A binder for bacterial 5-hydroxyisourate hydrolase faces a chemically mixed site. Leucines, prolines and tyrosines lie alongside histidines, positively charged side chains and exposed backbone. Covering the nonpolar surface is generally favorable, but polar groups that lose their water in the process need new partners. The binding effects described here are computed from structures that are themselves models, and none has been tested by experiment.

Target sequence: MSLQNEAAGRLTTHVLDTASGKPAAKLRIDLFRIDGDRLMPLHSTRTNEDGRCNKPLLTGADMRSGAYELRFHVGEYFASEPVTGQTPFLDVVPVRFGIDDEKVHYHVPLLVAPFGYSTYRGS

Starting binder, a miniprotein of 83 residues: GNERVEFSTQVNDDVSAAVILDIKPDPGGDPYYIVATTLTIIEDKAKGLIVPLPYTARYKKEQIEEIKERKRNLLRLLKDELQ

A model of the two together, with the target as the first chain:
Amino acid sequence: MSLQNEAAGRLTTHVLDTASGKPAAKLRIDLFRIDGDRLMPLHSTRTNEDGRCNKPLLTGADMRSGAYELRFHVGEYFASEPVTGQTPFLDVVPVRFGIDDEKVHYHVPLLVAPFGYSTYRGS
Amino acid sequence: GNERVEFSTQVNDDVSAAVILDIKPDPGGDPYYIVATTLTIIEDKAKGLIVPLPYTARYKKEQIEEIKERKRNLLRLLKDELQ
């Protein structure tokens, strides 16, 4: 019997484009673990057509307490719209957060438009 | 003239969401309209969270009904997200 069957949590996100009113598809997300002054890259992915990741950003044994940072490449995403060639106001949106309880679900969504964003701990 | 459209829903017992569009003719003239969108999320009772995320853009007259429908769909997506 694997102790891994005992209730590991997971990390997820969901990105909504509030300007277009659609899920933000194909938006690049990078995940880092923070160790003092160092950012340790864990992996990169892109949102699917529903604005979610096909797999949790952290799951199983990778779900460890500590400090993390998500980087949402919103400038690249909005540059794929018809208006291109401009320097985006928001290029990369960093969200630094902590995971304390490794057994619970952490949901860190992003509501984003070209000139503003909102994030929160969802459920 | 000026038009105001509101889409709102009660997400659950504690949370409501609204998308409000203020639509007016562009002062620069035909065929454009200015659409200001306000997104508001209110978590009732002890938290009282408000998430104002305004967005203003210019659209041609023939795009207005599509924009309304996209913003109505945004409310549905937000309801699903906030449950």
């Amino acid at each position: 019997m694997s102790l891994q069957n005992e209730a590991a949590g997971r990390l997820t996100t969901h990105v909504l484009d509030t300007a277009s009113g659609k899920p933000a598809a194909k938006l690049r997300i990078d995940l880092f673990r923070i160790d003092g002054d160092r950012l340790m890259p864990l992996h990169s992915t892109r949102t699917n057509e529903d604005g979610r990741c096909n797999k949790p950003l952290l799951t199983g044994a990778d779900m460890r307490s500590g400090a993390y940072e998500l980087r949402f490449h919103v400038g690249e995403y909005f540059a794929s719209e018809p208006v291109t060639g401009q320097t985006p106001f928001l290029d990369v949106v960093p969200v630094r957060f902590g995971i304390d309880d490794e057994k619970v679900h952490y949901h860190v969504p992003l509501l984003v438009a070209p000139f503003g964003y909102s994030t929160y701990r969802g459920s | 003239g000026n038009e105001r459209v509101e889409f709102s829903t009660q997400v659950n017992d504690d949370v409501s969401a609204a998308v409000i569009l203020d639509i007016k003719p562009d002062p620069g003239g035909d065929p454009y309209y200015i659409v200001a969108t306000t997104l508001t999320i209110i978590e009732d009772k002890a938290k009282g969270l408000i998430v104002p995320l305004p967005y203003t853009a210019r659209y041609k007259k023939e795009q207005i009904e599509e924009i309304k429908e996209r913003k109505r769909n945004l409310l549905r997506l937000l309801k699903d997200e906030l449950q």

The binder meets the target with its fourth strand, which carries Val51, Leu53 and Tyr55, and with a helix, which presents Arg70, Lys71, Leu74, Leu77, Leu78, Glu81 and Leu82. Each variant is made from the incumbent, the best design so far, and compared with it.

The first variant changes Val5 to Ile in the binder's first strand, where the valine has no lasting contact with the target. Predicted binding is improved, and the swap is kept. Ile5 makes no steady contact either, while binder Glu81 loses its salt bridge to target Arg52. The contacts do not explain the gain.

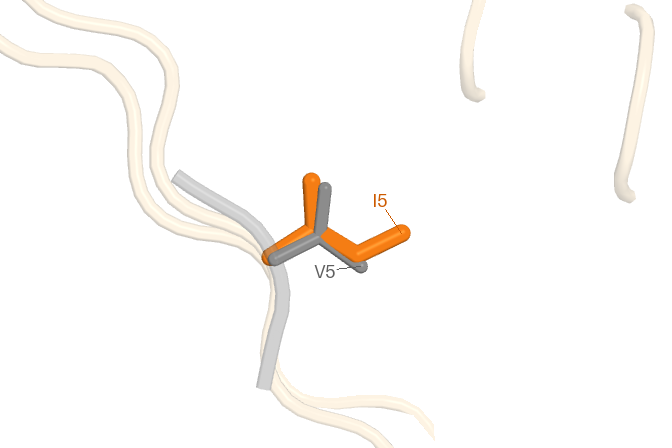
Val5 to Ile, with the old side chain gray and the new one orange; target residues, blue in the close-ups, are too distant to appear here. Only one of the repeated predictions is pictured each time, with dashes for its possible hydrogen bonds; the discussion ignores those that don't recur across predictions.

Two helix swaps come next, Leu74 to Ser and Glu81 to Ser. Leu74 rests against target Thr18 and Gly21, while Glu81 hydrogen-bonds to target His14 and His107 and touches Pro109. The pair is predicted to diminish binding sharply, and the binder can no longer be placed reliably. Serine is probably too small to replace either the nonpolar cover or the polar reach, though the two effects cannot be separated.

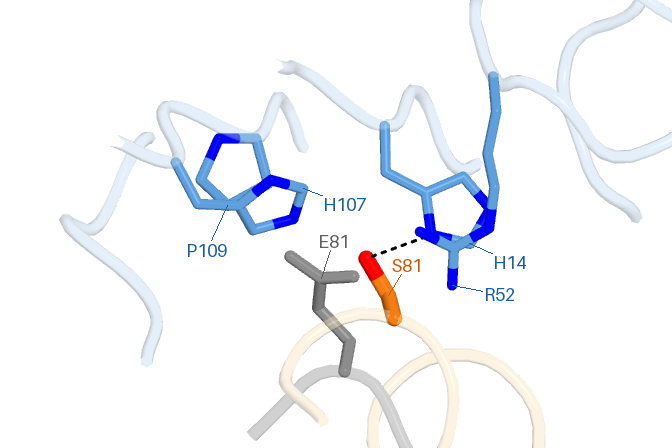
Glu81 to Ser, with target His14, Arg52, His107 and Pro109.

Another variant combines Gln10 to Arg, at a position without steady target contact, and Tyr55 to Asn, where the ring lies against target Ala19 and Pro114. It comes out behind in the prediction. Arg10 finds no partner, and Asn55 retains only Ala19. Aromatic rings pack well against proline, so losing that contact is a plausible cause, although Arg10 may contribute.

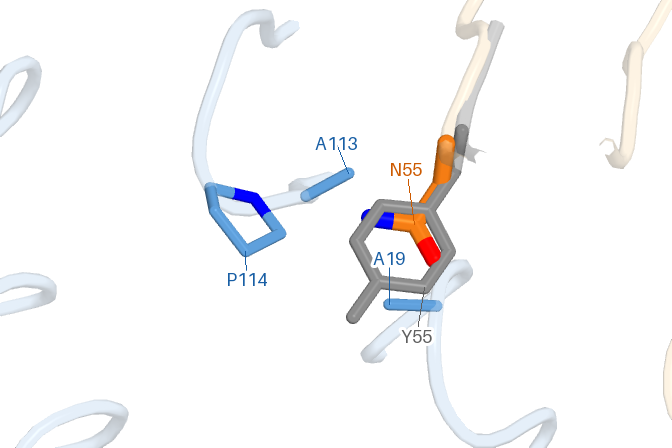
Tyr55 to Asn, with target Ala19, Ala113 and Pro114.

Arg70 to Tyr replaces a helix residue that touches target Lys22, positive charge beside positive charge. The swap is expected to hurt. Tyr70 still touches Lys22, and binder Glu81 regains its salt bridge to target Arg52. Both features look favorable, so the contacts leave this loss unexplained.

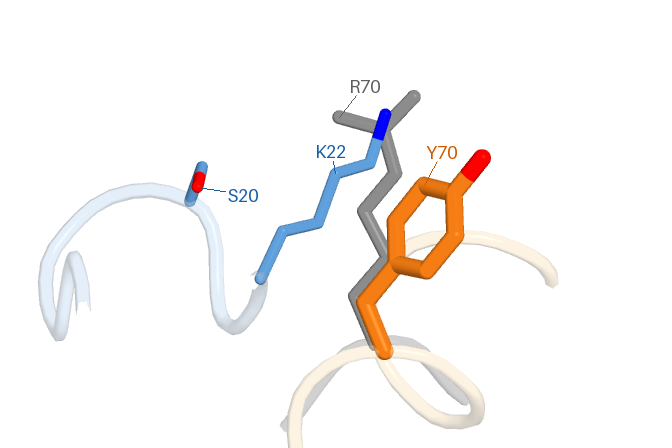
Arg70 to Tyr, beside target Ser20 and Lys22.

Tyr55 to Phe, Lys71 to Ile and Glu81 to Pro are tried together. On the target, Tyr55 covers Ala19 and Pro114, Lys71 hydrogen-bonds to the backbone of Thr18 and Ala19, and Glu81 engages the two histidines. Predicted binding is greatly reduced, with no dependable bound arrangement. Isoleucine and proline cannot make those side-chain hydrogen bonds, and proline may also distort the helix.

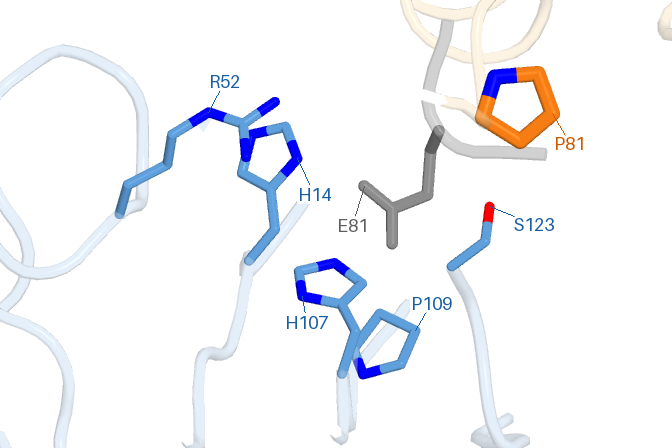
Glu81 to Pro, laid onto the earlier design's pose, with target His14, Arg52, His107, Pro109 and Ser123.

The next variant makes the swaps Gly29 to Asp, Asn73 to Arg and Glu81 to Leu. Gly29 sits in a loop without steady target contact, Asn73 grazes target Gly21, and Glu81 bonds to the target's histidine pair. The set comes out far behind in the prediction, and its position on the target is uncertain. Leucine's side chain cannot accept hydrogen bonds, which is one possible cause among the three changes.

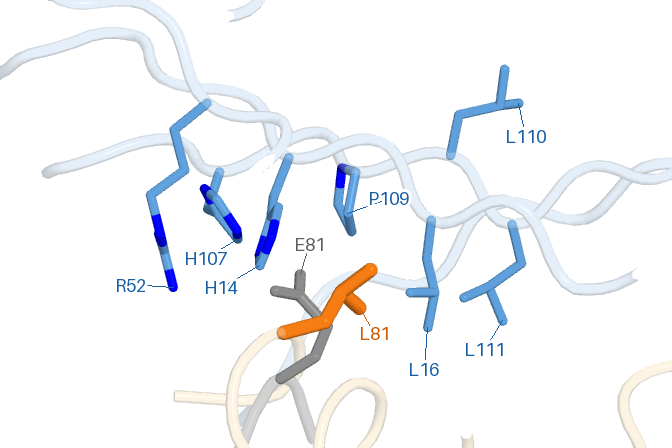
Glu81 to Leu, with target residues including His14, Leu16, Arg52 and His107.

Leu53 to Met, Arg70 to Lys and Glu81 to Phe alter both strand and helix. Leu53 nestles against target Leu111, Gly116 and Tyr117, Arg70 against target Lys22, and Glu81 against the histidines. The combination is expected to hurt badly, and no convincing complex emerges. Losing the carboxylate while reshaping two other contacts may be more than the interface can absorb.

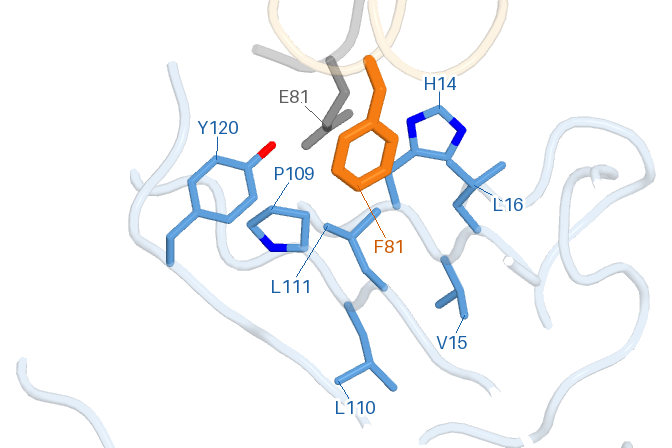
Glu81 to Phe, with target residues including His14, Leu16, Pro109 and Leu111.

Leu77 to Val shortens a helix side chain that lies on target Leu16 and Pro23. This swap alone is predicted to diminish binding severely, leaving the binder without a well-defined placement. Valine is still nonpolar, but it reaches less far, and its branch next to the backbone suits a helix poorly. Shape therefore seems to matter here as well as hydrophobicity.

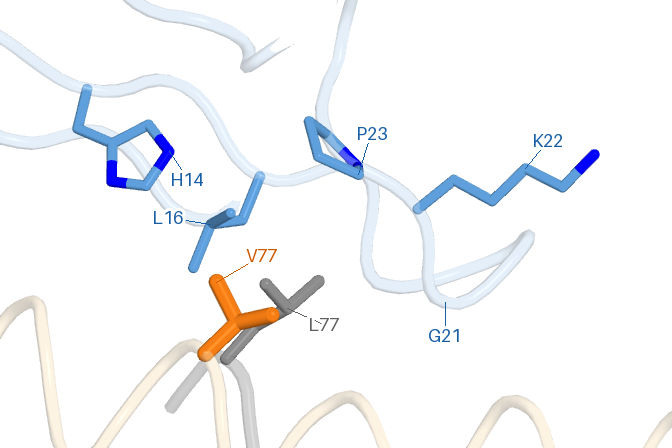
Leu77 to Val, with target His14, Leu16, Gly21, Lys22 and Pro23.

Arg70 to Lys now appears alone, keeping the positive charge of the residue that leans on target Lys22. Predicted binding is reduced. Lys70 only brushes target Ser20 and Gly21, although the salt bridge from binder Glu81 to target Arg52 returns. Since tyrosine also falls short, arginine's particular reach and shape may count for more than its charge.

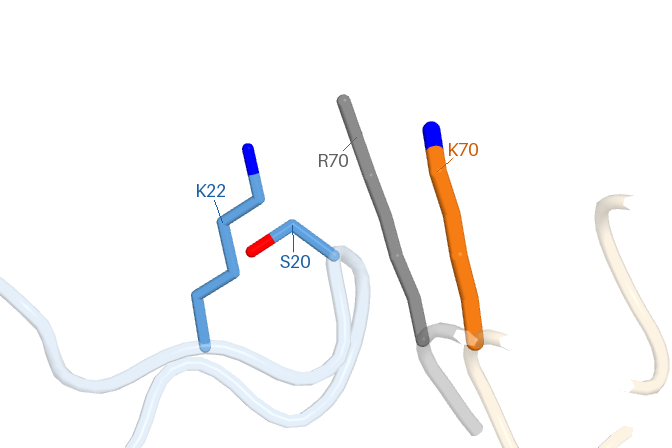
Arg70 to Lys, beside target Ser20 and Lys22.

Another combination is Leu53 to Phe, Arg70 to Met and Glu81 to Arg. The old residues touch the target's Leu111 patch, Lys22 and histidine pair, respectively. The variant falls far behind in the prediction and yields no trustworthy complex. Reversing the charge at position 81 would put a cation near target Arg52, a likely penalty, though the other swaps may add their own.

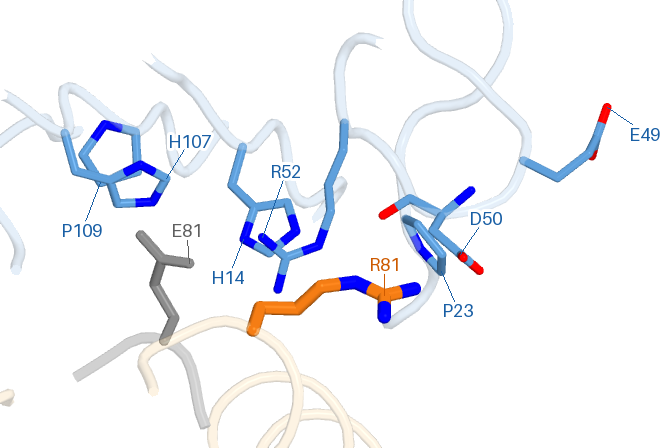
Glu81 to Arg, with target residues including His14, Glu49, Asp50, Arg52 and His107.

Leu77 to Thr and Leu78 to Trp change neighbors on the helix, the first touching target Leu16 and Pro23 and the second target Leu111. Predicted binding is much reduced, and the binding geometry is unresolved. Threonine shares valine's short, branched shape and adds polarity, so it could account for the loss. The bulky tryptophan may also crowd the interface.

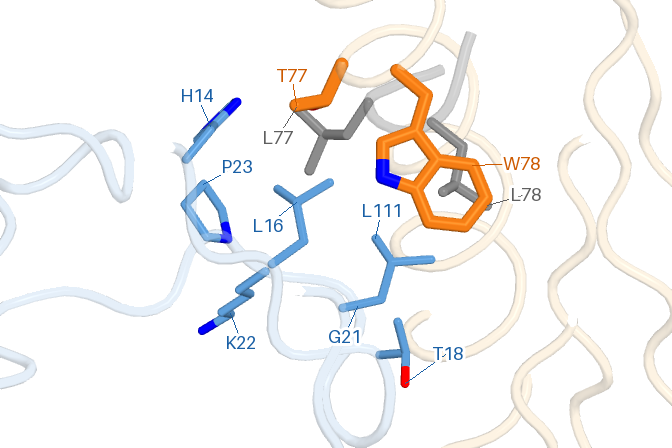
Leu77 to Thr and Leu78 to Trp, with target residues including Leu16, Pro23 and Leu111.

Next come Tyr55 to Phe, Arg70 to Asp and Leu74 to Thr. On the target, Tyr55 meets Ala19 and Pro114, Arg70 meets Lys22, and Leu74 meets Thr18 and Gly21. These swaps are expected to hurt greatly, and the model gives no reliable placement. Any attraction between aspartate and Lys22 appears to be outweighed, perhaps by the loss of leucine's packing.

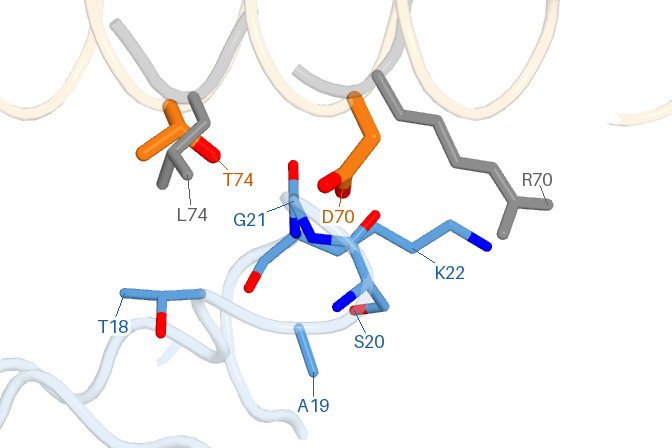
Arg70 to Asp and Leu74 to Thr, laid onto the earlier design's pose, with target Thr18 through Lys22.

Leu53 to Phe is then paired with Leu77 to Ser. The strand leucine contacts target Leu111, Gly116 and Tyr117, and the helix leucine target Leu16 and Pro23. The pair is predicted to diminish binding steeply, with no clear docking arrangement. Serine fits the pattern that shorter side chains serve position 77 poorly, so little can be concluded about Phe53 itself.

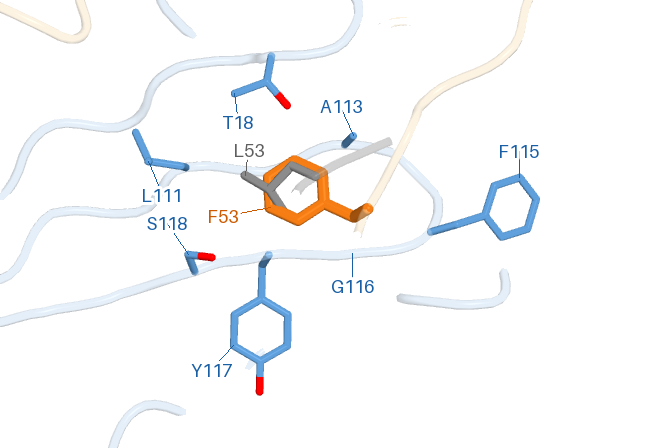
Leu53 to Phe, with target residues including Thr18, Leu111, Gly116 and Tyr117.

Val35 to Glu puts a charge on the binder's third strand, where the valine has no steady target contact. The swap is predicted to boost binding and joins Ile5 in the incumbent. Glu35 has no stable partner on the target either, but contacts shift elsewhere. Binder Thr40 replaces Leu39 against target Thr18, binder Ile42 meets target Tyr120, and binder Lys47 hydrogen-bonds to the backbone of target Arg121. Binder Arg70 also leaves target Lys22. The benefit may thus be indirect, arising from how the binder sits.

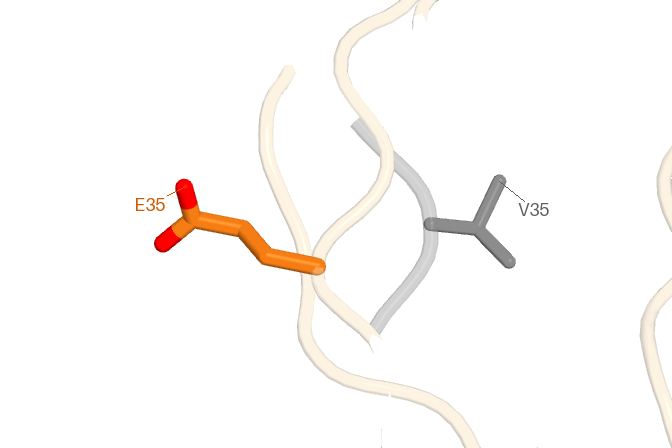
Val35 to Glu, with no target residue near enough to be drawn.

On this background, Glu81 to Phe is tried alone. The glutamate hydrogen-bonds to target His14 and His107 and again has its salt bridge to Arg52. The variant comes out behind in the prediction. Phe81 lies against target His14, Val15, Leu16, Pro109 and Leu111, and binder Leu74 also reaches Leu16. However, binder Arg70 loses target Ser20, and binder Lys71 loses its bond to target Thr18. Broader nonpolar contact apparently does not repay the lost polar bonds.

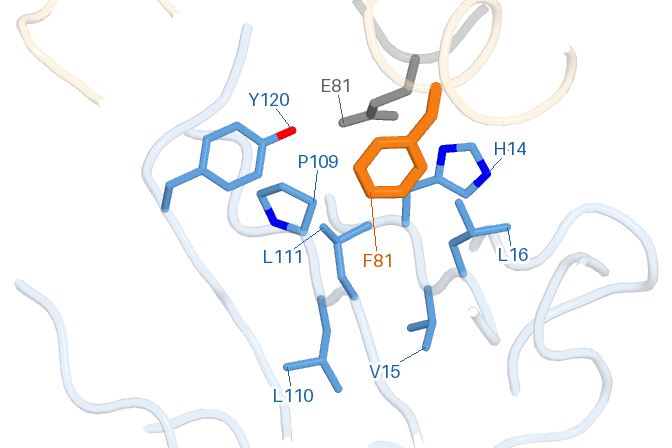
Glu81 to Phe, with target residues including His14, Val15, Leu16, Pro109 and Leu111.

Lys47 to Arg and Glu81 to Asp both preserve charge. The loop lysine bonds to the backbone of target Arg121, and the glutamate to target His14, His107 and Arg52. The pair is expected to help, and both swaps carry forward. Arg47 and Asp81 keep all those bonds, and Asp81 adds packing against His107. Binder Leu78 and Leu82 gain contact with target Leu111 and Tyr120, respectively, while binder Arg70 moves from target Ser20 toward Lys22. The shorter acid may let the helix settle closer, but Arg47 could share the credit.

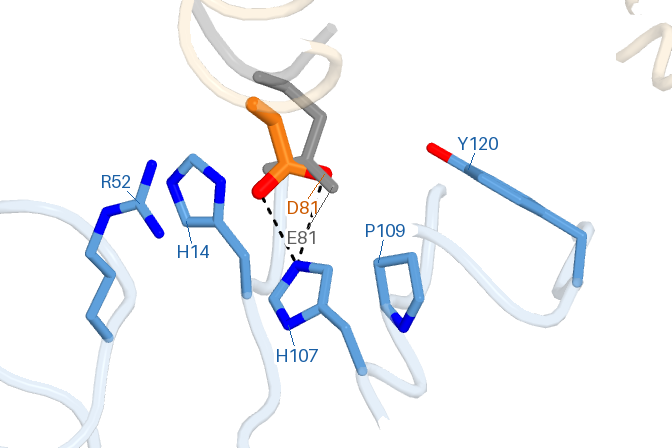
Glu81 to Asp, with target His14, Arg52, His107, Pro109 and Tyr120.

Thr38 to Ile changes a third-strand residue that only skims target Thr18. Predicted binding is greatly reduced. Ile38 makes glancing contact with target Thr18 and Ala19, a difference too small to explain the drop. The threonine's hydroxyl or smaller size might matter to the binder's own structure.

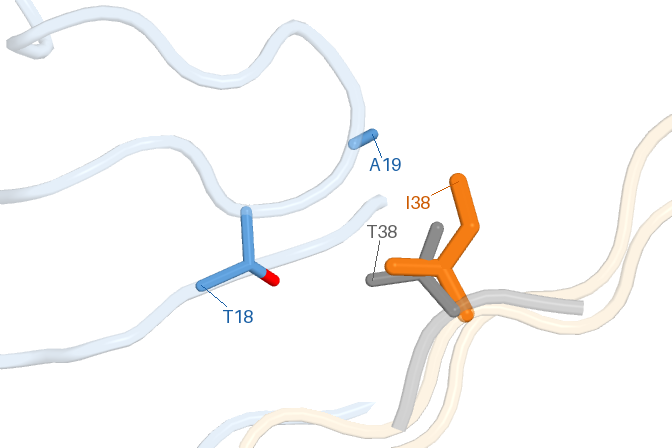
Thr38 to Ile, beside target Thr18 and Ala19.

Tyr32 to Asp, Pro52 to Thr and Lys71 to Ser come together. Tyr32 is a loop residue with no steady target contact, Pro52 makes a backbone hydrogen bond to target Ser118, and Lys71 bonds to the backbone of target Thr18 and Ala19. The variant comes out ahead in the prediction, and all three swaps are kept. Thr52 preserves the Ser118 bond, while Asp32 and Ser71 have no lasting target contact. Binder Asn73 gains a hydrogen bond to the backbone of target Gly21, and binder Arg70 is no longer close to target Lys22, although Leu78 and Leu82 lose their recently gained contacts. Threonine suits a strand better than proline does, which may help, but no swap is isolated.

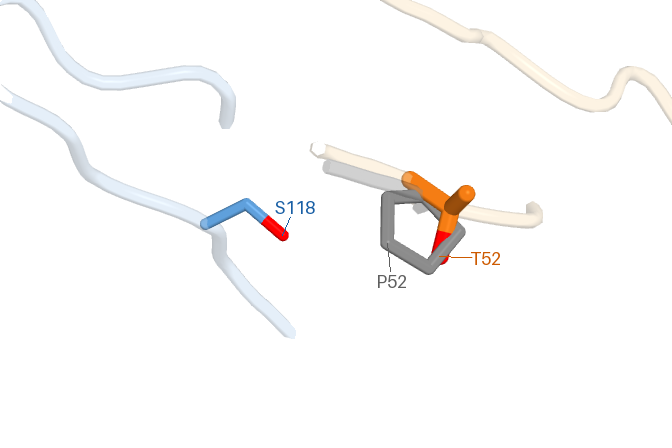
Pro52 to Thr, beside target Ser118.

Arg47 to Leu and Leu74 to Tyr pair a loop swap with a helix swap. Arg47 hydrogen-bonds to the backbone of target Arg121, and Leu74 rests against target Thr18 and Gly21. Predicted binding is sharply reduced, and the binder has no reliable position on the target. Leucine's side chain cannot donate the bond that arginine makes, and tyrosine may be too bulky for the space at position 74. Either change or both could be responsible.

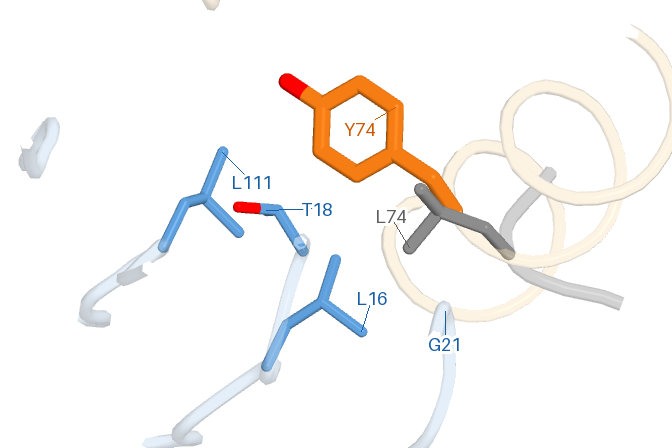
Leu74 to Tyr, with target Leu16, Thr18, Gly21 and Leu111.

The incumbent therefore stands as the best design overall, with predicted binding greatly improved over the start. It carries Val5 to Ile, Tyr32 to Asp, Val35 to Glu, Lys47 to Arg, Pro52 to Thr, Lys71 to Ser and Glu81 to Asp.

Final sequence: GNERIEFSTQVNDDVSAAVILDIKPDPGGDPDYIEATTLTIIEDKARGLIVTLPYTARYKKEQIEEIKERSRNLLRLLKDDLQ

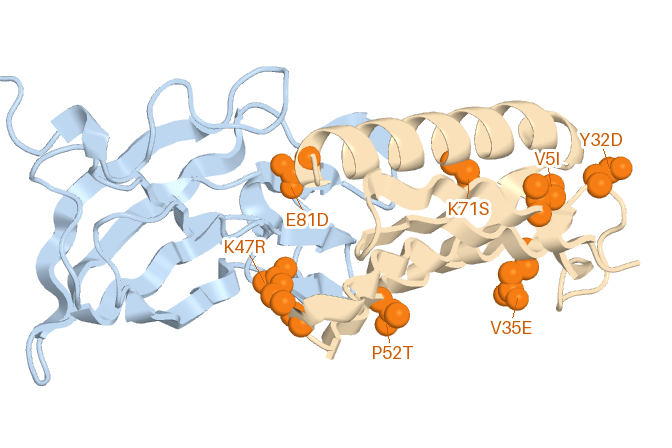
The whole final complex, with the target pale blue, the binder pale orange and the side chains that differ from the start as orange spheres.

Against this target, the predictions favor an acidic side chain at binder position 81, facing target His14, His107 and Arg52, with aspartate in the best design. Along the helix they favor leucines at 74, 77 and 78 over the target's stretch from Leu16 to Pro23, with the clearest evidence at 77. On the fourth strand, the favored design keeps Leu53 against target Leu111 and Tyr117, an aromatic Tyr55 against target Pro114, and a backbone bond from position 52 to target Ser118. Nonpolar binder residues Ile42, Leu49 and Val51 gather on target Tyr120, while a long, basic side chain at 47 reaches the backbone of target Arg121. Ile5 and Glu35 are also favored, despite lacking steady target contacts.

The predictions argue against removing or reversing the charge at 81, shortening Leu77, putting isoleucine at 38, or exchanging Arg70 for tyrosine or lysine. Replacing Leu74 or shrinking Tyr55 also looks risky, although those swaps appear only in combinations.